Researcher: The target is the 3-hydroxyacyl-[acyl-carrier-protein] dehydratase FabZ from Caldanaerobacter subterraneus subsp. tengcongensis.

Target sequence: MENKDIRKILPHRYPFLLVDRIIELEEGKRAVGIKNVTSNEPFFQGHFPDNPIMPGVLIVEALAQVAGIAVMNVEEFKGKLGLFAGIDKCRFKKVVRPGDQLILEVSIDSIRMGLVKAKGVAKVGEEIAATAELMFVMAEE

Starting antibody Fv, with heavy (HC) and light (LC) chains each numbered sequentially: VH: QVQLVQSGAEVKKPGASVKVSCKAFGYTSIDYYIHWVRQAPGQGLEWVGWIYPKSGETNYAQKFQGRVTMTRDTSISTAYMELSRLRSDDTAVYYCARNDNSDITSAIWGQGTMVTVSS VL: DIQMTQSPSSVSASVGDRVTIACRASESIMSVYNWYQQRPGKAPQLLIYAATYLKSGVPSRFSGSGSGTDFTLTINSLQPEDFATYYCQQRNDLSVTFGGGTKLEIK

The two are predicted to dock like this:
Amino acid sequence: MENKDIRKILPHRYPFLLVDRIIELEEGKRAVGIKNVTSNEPFFQGHFPDNPIMPGVLIVEALAQVAGIAVMNVEEFKGKLGLFAGIDKCRFKKVVRPGDQLILEVSIDSIRMGLVKAKGVAKVGEEIAATAELMFVMAEE
Amino acid sequence: QVQLVQSGAEVKKPGASVKVSCKAFGYTSIDYYIHWVRQAPGQGLEWVGWIYPKSGETNYAQKFQGRVTMTRDTSISTAYMELSRLRSDDTAVYYCARNDNSDITSAIWGQGTMVTVSS
Amino acid sequence: DIQMTQSPSSVSASVGDRVTIACRASESIMSVYNWYQQRPGKAPQLLIYAATYLKSGVPSRFSGSGSGTDFTLTINSLQPEDFATYYCQQRNDLSVTFGGGTKLEIK
């Protein structure tokens, strides 16, 4: 799934659309996405001028966008808004820098009554950079 | 356009059972949950449980475990709640409510069914 | 099951007043918190979902706030149609719990 296809599923656009490509997708169950972290990212202007580090919260946001693709690619969920309801057990284990490629692995634990629970793992190579448990509410605007 | 129409009022004696129906009209989604919520006269709302009509899976509040059974007949778009071994404190209006699995705000409530338990 | 404690149980207020209703969950678990309005003789209607989001069509004088175990519903500048009973609701992917309700009466 290329970036142009992601834009048909997610409402996010530059500079907030973080997911470059989806490489594995099982609708409603799991997805694996790619984020290439480059020197041109707008957040490196402020985070930090002399030491470029991807903000941990944006790694979690990227995981959330992959989760959204896993859920919203289902026809019934198209056109719905996925809104964060919670983030739990979030840990950051490796600093992410320009030149890194994030592999964003998301599994969906449940979709019930407008609630989505998911687990996310972000990796650089074989090393875990971040983990989190995510909850969203699904709503029609 | 979606509407939930419930069965009529019931009067029961202690120890009996009651089965309330909830029929849906005008469906726009097939992936939803049916909740049952009751309200004793002059009291607050109390969640009884839900049924997922696609699979028949249910989950009940602890208070009702062993006394409530929720079922459905998908051919007639109808959900049922049966409460057994009735007591006077089961006297309440029983509501069904539907939430689409894709929209937390989609809640639609039935008109309620009064169940009176008296000796 | 989570228990929801709602206060006050009733409040008397005048048109134009500001009213705040509080709700407390017995545990802090990952869940969402909603607010419902119930007018006499009617089924409950959703006002606020996930603590702070207004359902479409709900007037902006309603607002929700809070996190963890403590949540509030605020009504700015009460209107005659706002005199009703209000319930908070906790729900996760398995279960639902309502607060005891707050009856809002005209003074």

Modeller: However plausible, the structures and binding effects here are computed, not measured.

Researcher: Does HC D31N + HC N101R + LC N92S make this antibody a better binder?

Modeller: No, it is predicted to be far worse. In the starting design, HC D31 lies against the target's like-charged E76, HC N101 hydrogen-bonds to the target backbone from I111 to G114, and LC N92 grazes target M113 and L115. The variant has no reliable bound arrangement, so I can't single out a cause. The starting design remains the parent sequence.

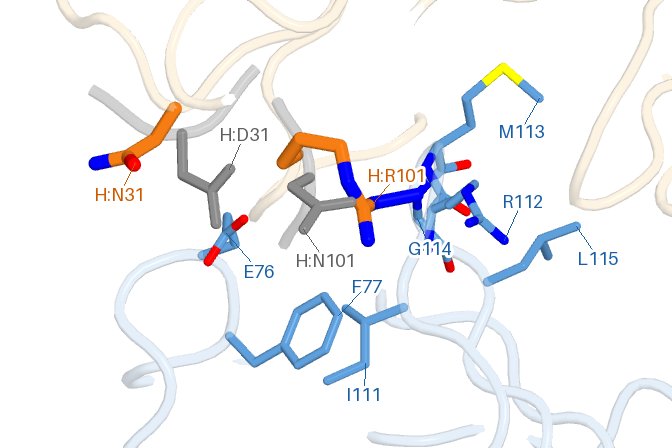
HC N101R and HC D31N near target E76 and I111 to L115, with old side chains gray, new ones orange and target residues blue. These views use one predicted model apiece and draw its polar contacts as dashes; the description keeps to bonds found in a majority of the models.

Researcher: Give me a call on LC M30Y + LC N92L: keep, cut, or indifferent?

Modeller: Cut; predicted binding worsens sharply. LC M30 rests across target G86, I87, D88, E133 and M135, where a rigid ring may fit less well than flexible methionine. But LC N92 changes too, and there is no trustworthy complex to inspect.

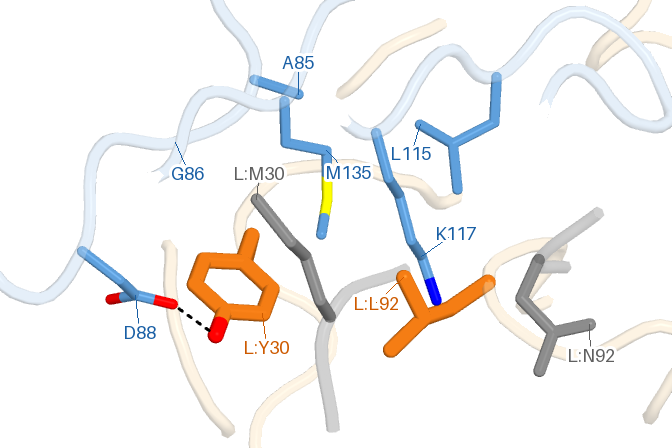
LC M30Y and LC N92L near target G86, D88, L115 and M135, with the old binder overlaid on the new pose.

Researcher: Does the HC H35I + HC W50M + HC E57D variant enhance binding?

Modeller: No, it greatly reduces modelled binding. HC H35 and HC W50 both contact target M113, while target R112 lies against HC W50 and forms a salt bridge with HC E57. Removing the rings and shortening the acid probably dismantles that cradle, though the variant's placement is too uncertain to tell.

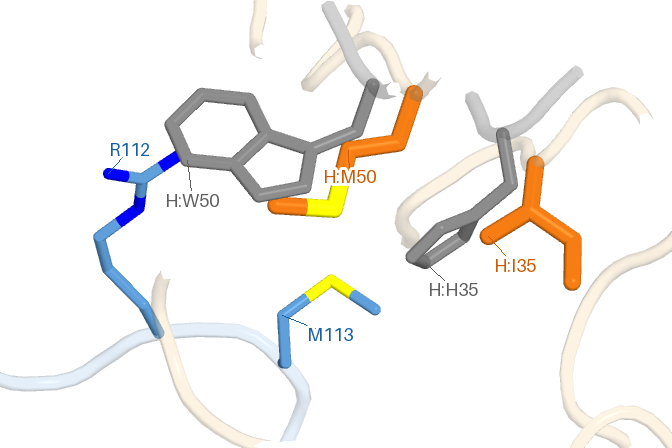
HC W50M and HC H35I beside target R112 and M113.

Researcher: Does HC D31N alone improve binding, or is it a liability?

Modeller: Neither; it's predicted to be neutral. Asparagine exchanges repulsion from target E76 for a hydrogen bond. That looks favorable, yet brings no clear benefit here, so the parent sequence stays.

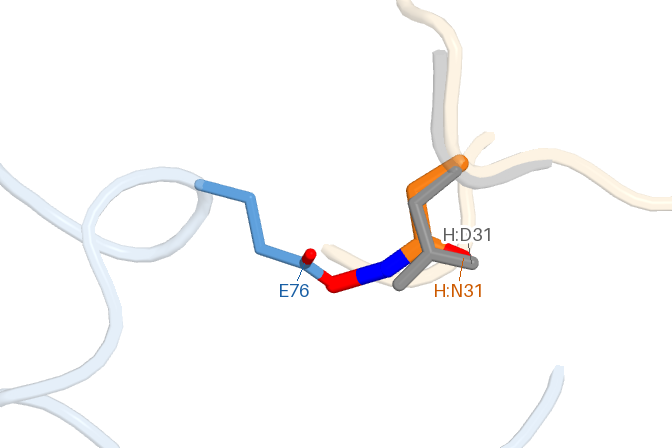
HC D31N beside target E76.

Researcher: Suppose I say HC N99Q + HC N101R would impair recognition. True?

Modeller: Not true; recognition is expected to improve, and this becomes the parent sequence. HC N99 has no lasting target contact, but the longer glutamine reaches target M113. HC R101 gives up asparagine's hydrogen bonds to the target backbone at I111 to M113, keeps the main-chain bond to G114, and gains a salt bridge with E76. Either replacement could be responsible. Since the first variant also carries this arginine, the accompanying changes evidently matter.

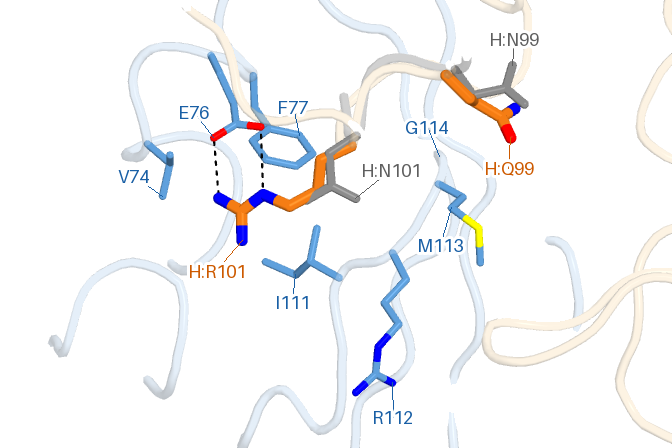
HC N101R and HC N99Q near target E76 and I111 to G114.

Researcher: If HC D100L + HC R101S + LC V32M went in, would the complex be more or less stable?

Modeller: Less stable, by prediction. Serine keeps the main-chain bond to target G114 but loses the E76 salt bridge and the contact with I111, a likely cost. HC 100 stays marginal, and although LC M32 reaches target V137 as well as L115, the combination isn't kept.

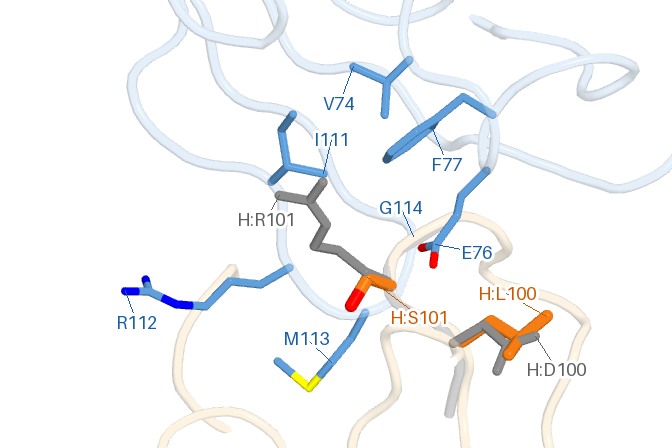
HC R101S and HC D100L near target E76 and I111 to G114.

Researcher: Does HC Y33Q + LC M30V make a better binder?

Modeller: No, a far worse one in the predictions. The HC Y33 ring lies against target R112 and M113, and LC M30 spans target G86, D88, E133 and M135. Glutamine lacks the ring's flat face and valine lacks methionine's reach, so both patches may suffer, but no dependable pose emerges to show it.

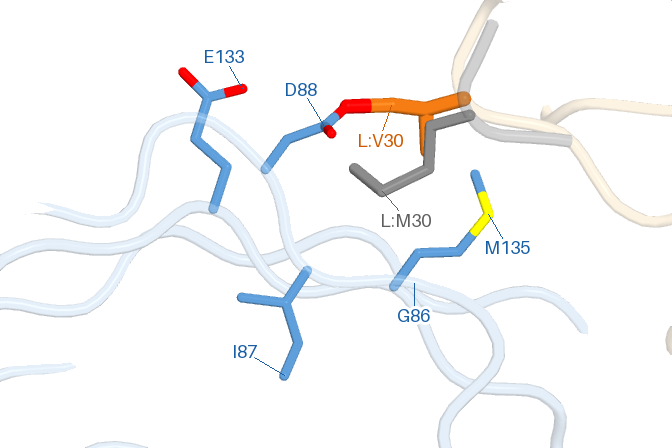
LC M30V near target G86 to D88, E133 and M135.

Researcher: Give me a call on HC D31N in the current parent sequence: keep, cut, or indifferent?

Modeller: Keep; computed binding improves slightly, making this the parent sequence. Again a hydrogen bond replaces the repulsion from target E76. Now HC R101 also settles against that glutamate, and HC Q99 hydrogen-bonds to the backbone of target M113. Removing the acid may count for more once arginine engages the same residue.

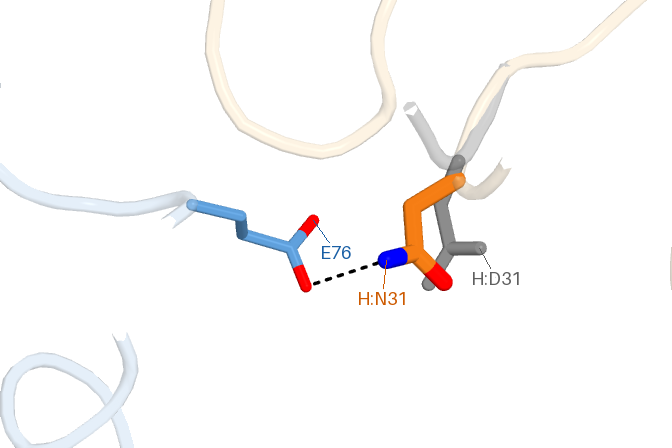
HC D31N next to target E76.

Researcher: Does the HC D100T + HC I104Y variant enhance binding?

Modeller: No, predicted binding is essentially unaltered. Tyrosine keeps isoleucine's contact with target V137 and its main-chain bond to M138, and adds G114 and L115. HC T100 remains peripheral. Losses elsewhere, including HC W50 against target R112, may offset the gains. The parent sequence stays.

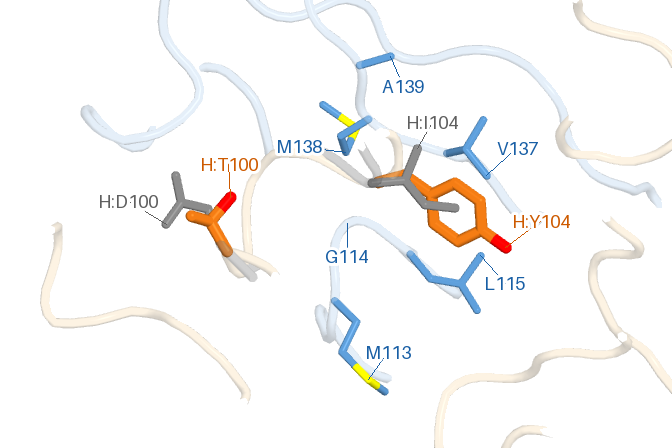
HC I104Y and HC D100T near target M113 to L115 and V137 to A139.

Researcher: Does HC Y32S improve binding, or is it a liability?

Modeller: Neither; it's modelled as neutral and isn't carried forward. Neither side chain holds a steady contact with the target. Elsewhere, LC D93 loses its salt bridge to target K117 without an evident net cost.

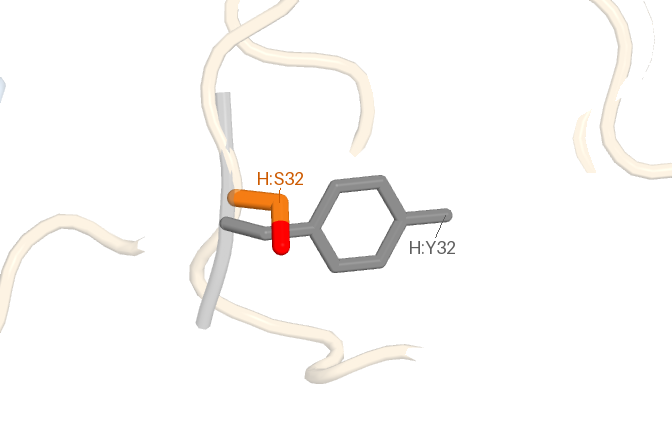
HC Y32S, with no target residue close enough to draw.

Researcher: LC S31V would impair recognition of the target. True?

Modeller: Not true; predicted recognition stays steady, and the parent sequence is unchanged. Serine and valine both merely brush target M135, so the more hydrophobic side chain probably has little to bury.

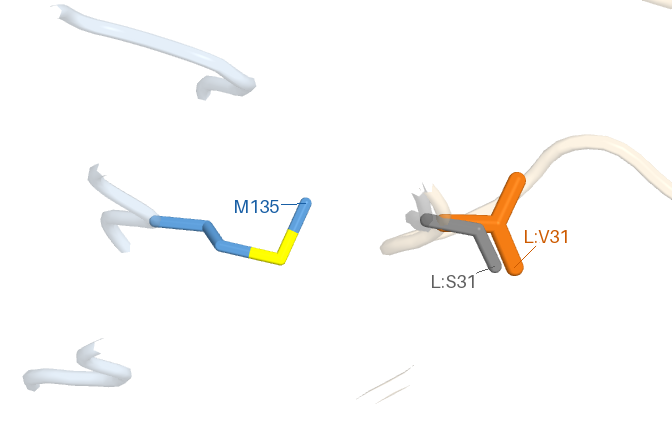
LC S31V beside target M135.

Researcher: With HC N31K + HC E57Y + HC R101N, would the complex be more or less stable?

Modeller: Less stable, as modelled, so we drop it. Target E76 loses both its hydrogen bond from HC N31 and its salt bridge with HC R101; the new lysine hardly reaches it, despite the suitable charge. HC Y57 also gives up the salt bridge to target R112. HC N101 bonds to the backbone of target M113, apparently too little compensation.

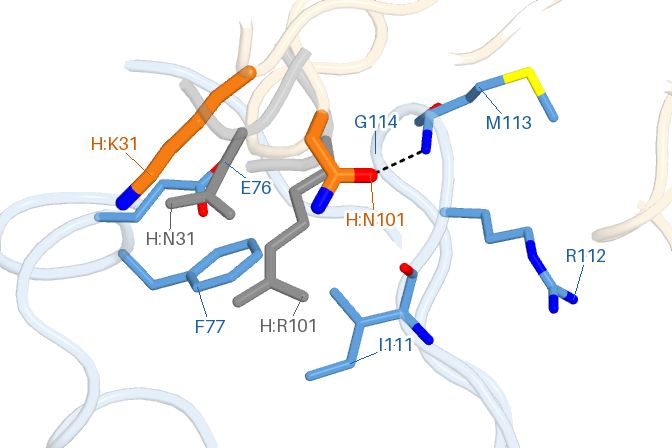
HC R101N and HC N31K near target E76 and I111 to G114.

Researcher: Does HC Q99M make this a better binder?

Modeller: No, it is predicted to be far worse. Glutamine both touches target M113 and hydrogen-bonds to its backbone. Methionine is similar in size but cannot donate that bond, which suggests the amide matters, although the variant yields no credible complex to check.

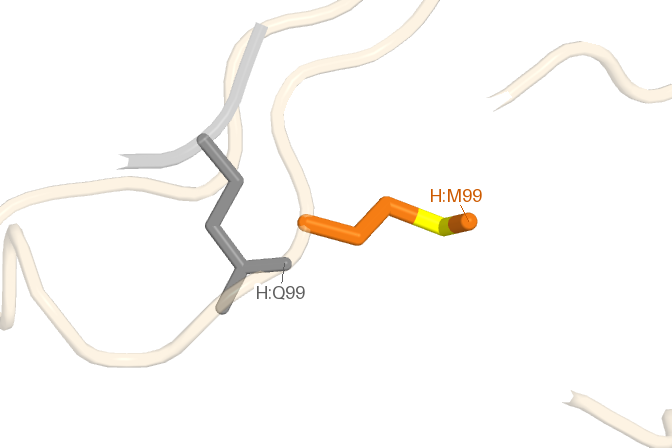
HC Q99M, with the old binder overlaid on the new pose and no target residue near enough to draw.

Researcher: Your call on HC D100L + HC A107I + LC R91M: keep, cut, or indifferent?

Modeller: Keep; predicted binding improves, and this becomes the parent sequence. The contacts don't explain why. HC L100 only skims the target, as the aspartate does, and HC 107 has no steady contact either way. LC M91 stays against target L115 but loses arginine's hydrogen bond to the M113 backbone. Shedding charges near a hydrophobic patch might help, but no single replacement can take the credit.

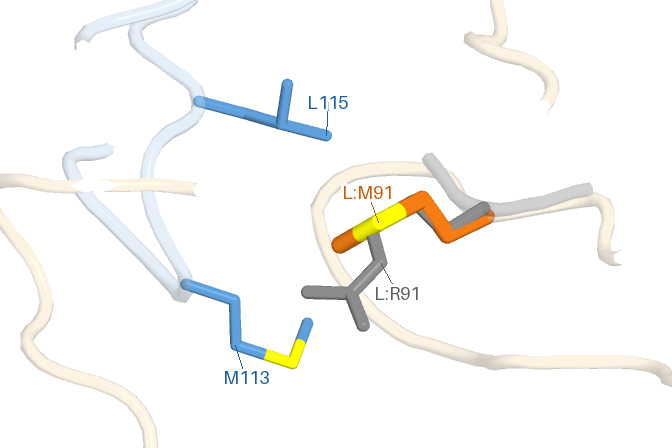
LC R91M beside target M113 and L115.

Researcher: Does the HC N31D variant enhance binding?

Modeller: No, it reduces computed binding. Aspartate loses the hydrogen bond to target E76 and puts a negative charge back beside it. As a lone replacement, it is good evidence that an acid suits this spot poorly. Asparagine stays.

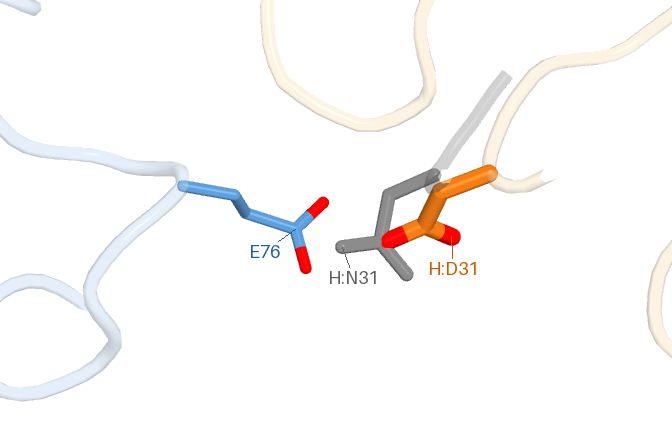
HC N31D beside target E76.

Researcher: Does HC W50L + HC I104M improve binding, or is it a liability?

Modeller: It's a predicted liability. Leucine still touches target M113 but loses R112. Nearby, the HC E57 salt bridge to target R112 and the HC H35 contact with target M113 also disappear. HC M104 keeps isoleucine's contacts and adds target L115, so I suspect the missing tryptophan, though this pair doesn't isolate it.

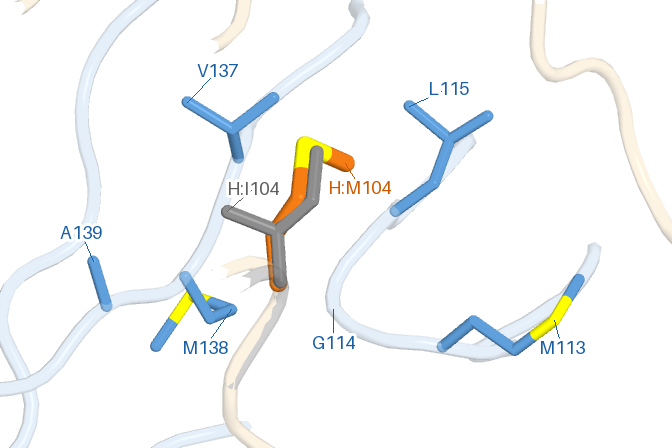
HC I104M near target G114, L115, V137 and M138.

Researcher: HC N31R + HC I104L would impair recognition. True?

Modeller: Not true; recognition is expected to hold steady. Arginine trades the hydrogen bond to target E76 for a salt bridge, perhaps adding little because HC R101 already pairs with it. Leucine preserves the contacts with target G114, V137 and M138 and adds L115. The parent sequence stays.

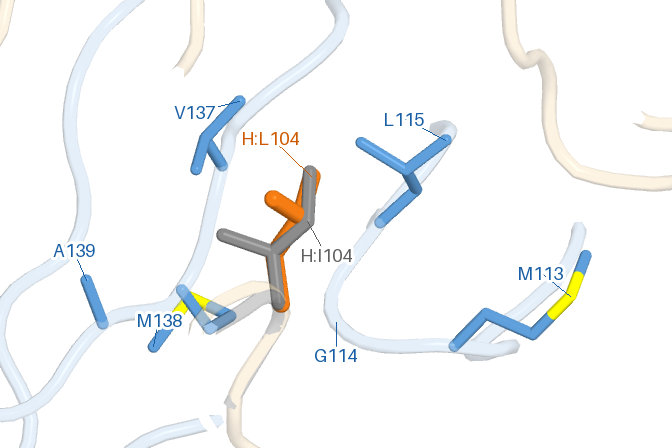
HC I104L near target G114, L115, V137 and M138.

Researcher: Which design comes out best overall?

Modeller: The one carrying HC D31N + HC N99Q + HC D100L + HC N101R + HC A107I + LC R91M. It is predicted to bind far better than the start, with a confidently modelled interface.

Its sequence is: VH: QVQLVQSGAEVKKPGASVKVSCKAFGYTSINYYIHWVRQAPGQGLEWVGWIYPKSGETNYAQKFQGRVTMTRDTSISTAYMELSRLRSDDTAVYYCARQLRSDITSIIWGQGTMVTVSS VL: DIQMTQSPSSVSASVGDRVTIACRASESIMSVYNWYQQRPGKAPQLLIYAATYLKSGVPSRFSGSGSGTDFTLTINSLQPEDFATYYCQQMNDLSVTFGGGTKLEIK

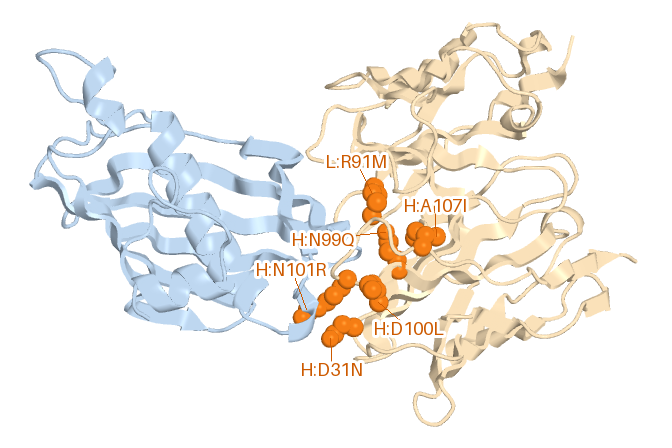
The whole final complex, with the target pale blue, the binder pale orange and side chains that differ from the start as orange spheres.

Researcher: What does this target want from a binder?

Modeller: The predictions favor enclosing target R112 and M113 with rings at HC 33, 35 and 50, a glutamate at HC 57 for the salt bridge, and a glutamine at HC 99 to reach the backbone. Facing target E76, they favor arginine at HC 101 and a hydrogen-bond donor such as asparagine at HC 31.

On the target's strands, they favor flexible methionine at LC 30 and a hydrophobic residue at HC 104, whose main-chain bond to target M138 survives several side chains. Hydrophobic residues at HC 100, HC 107 and LC 91 are favored as a set, while HC 32 and LC 31 appear tolerant.

The clearest things to avoid are aspartate at HC 31 and methionine at HC 99. Removing the rings around target M113, or replacing HC E57, LC M30 or LC N92, also goes with poorer predicted binding, though that evidence comes only from combined replacements.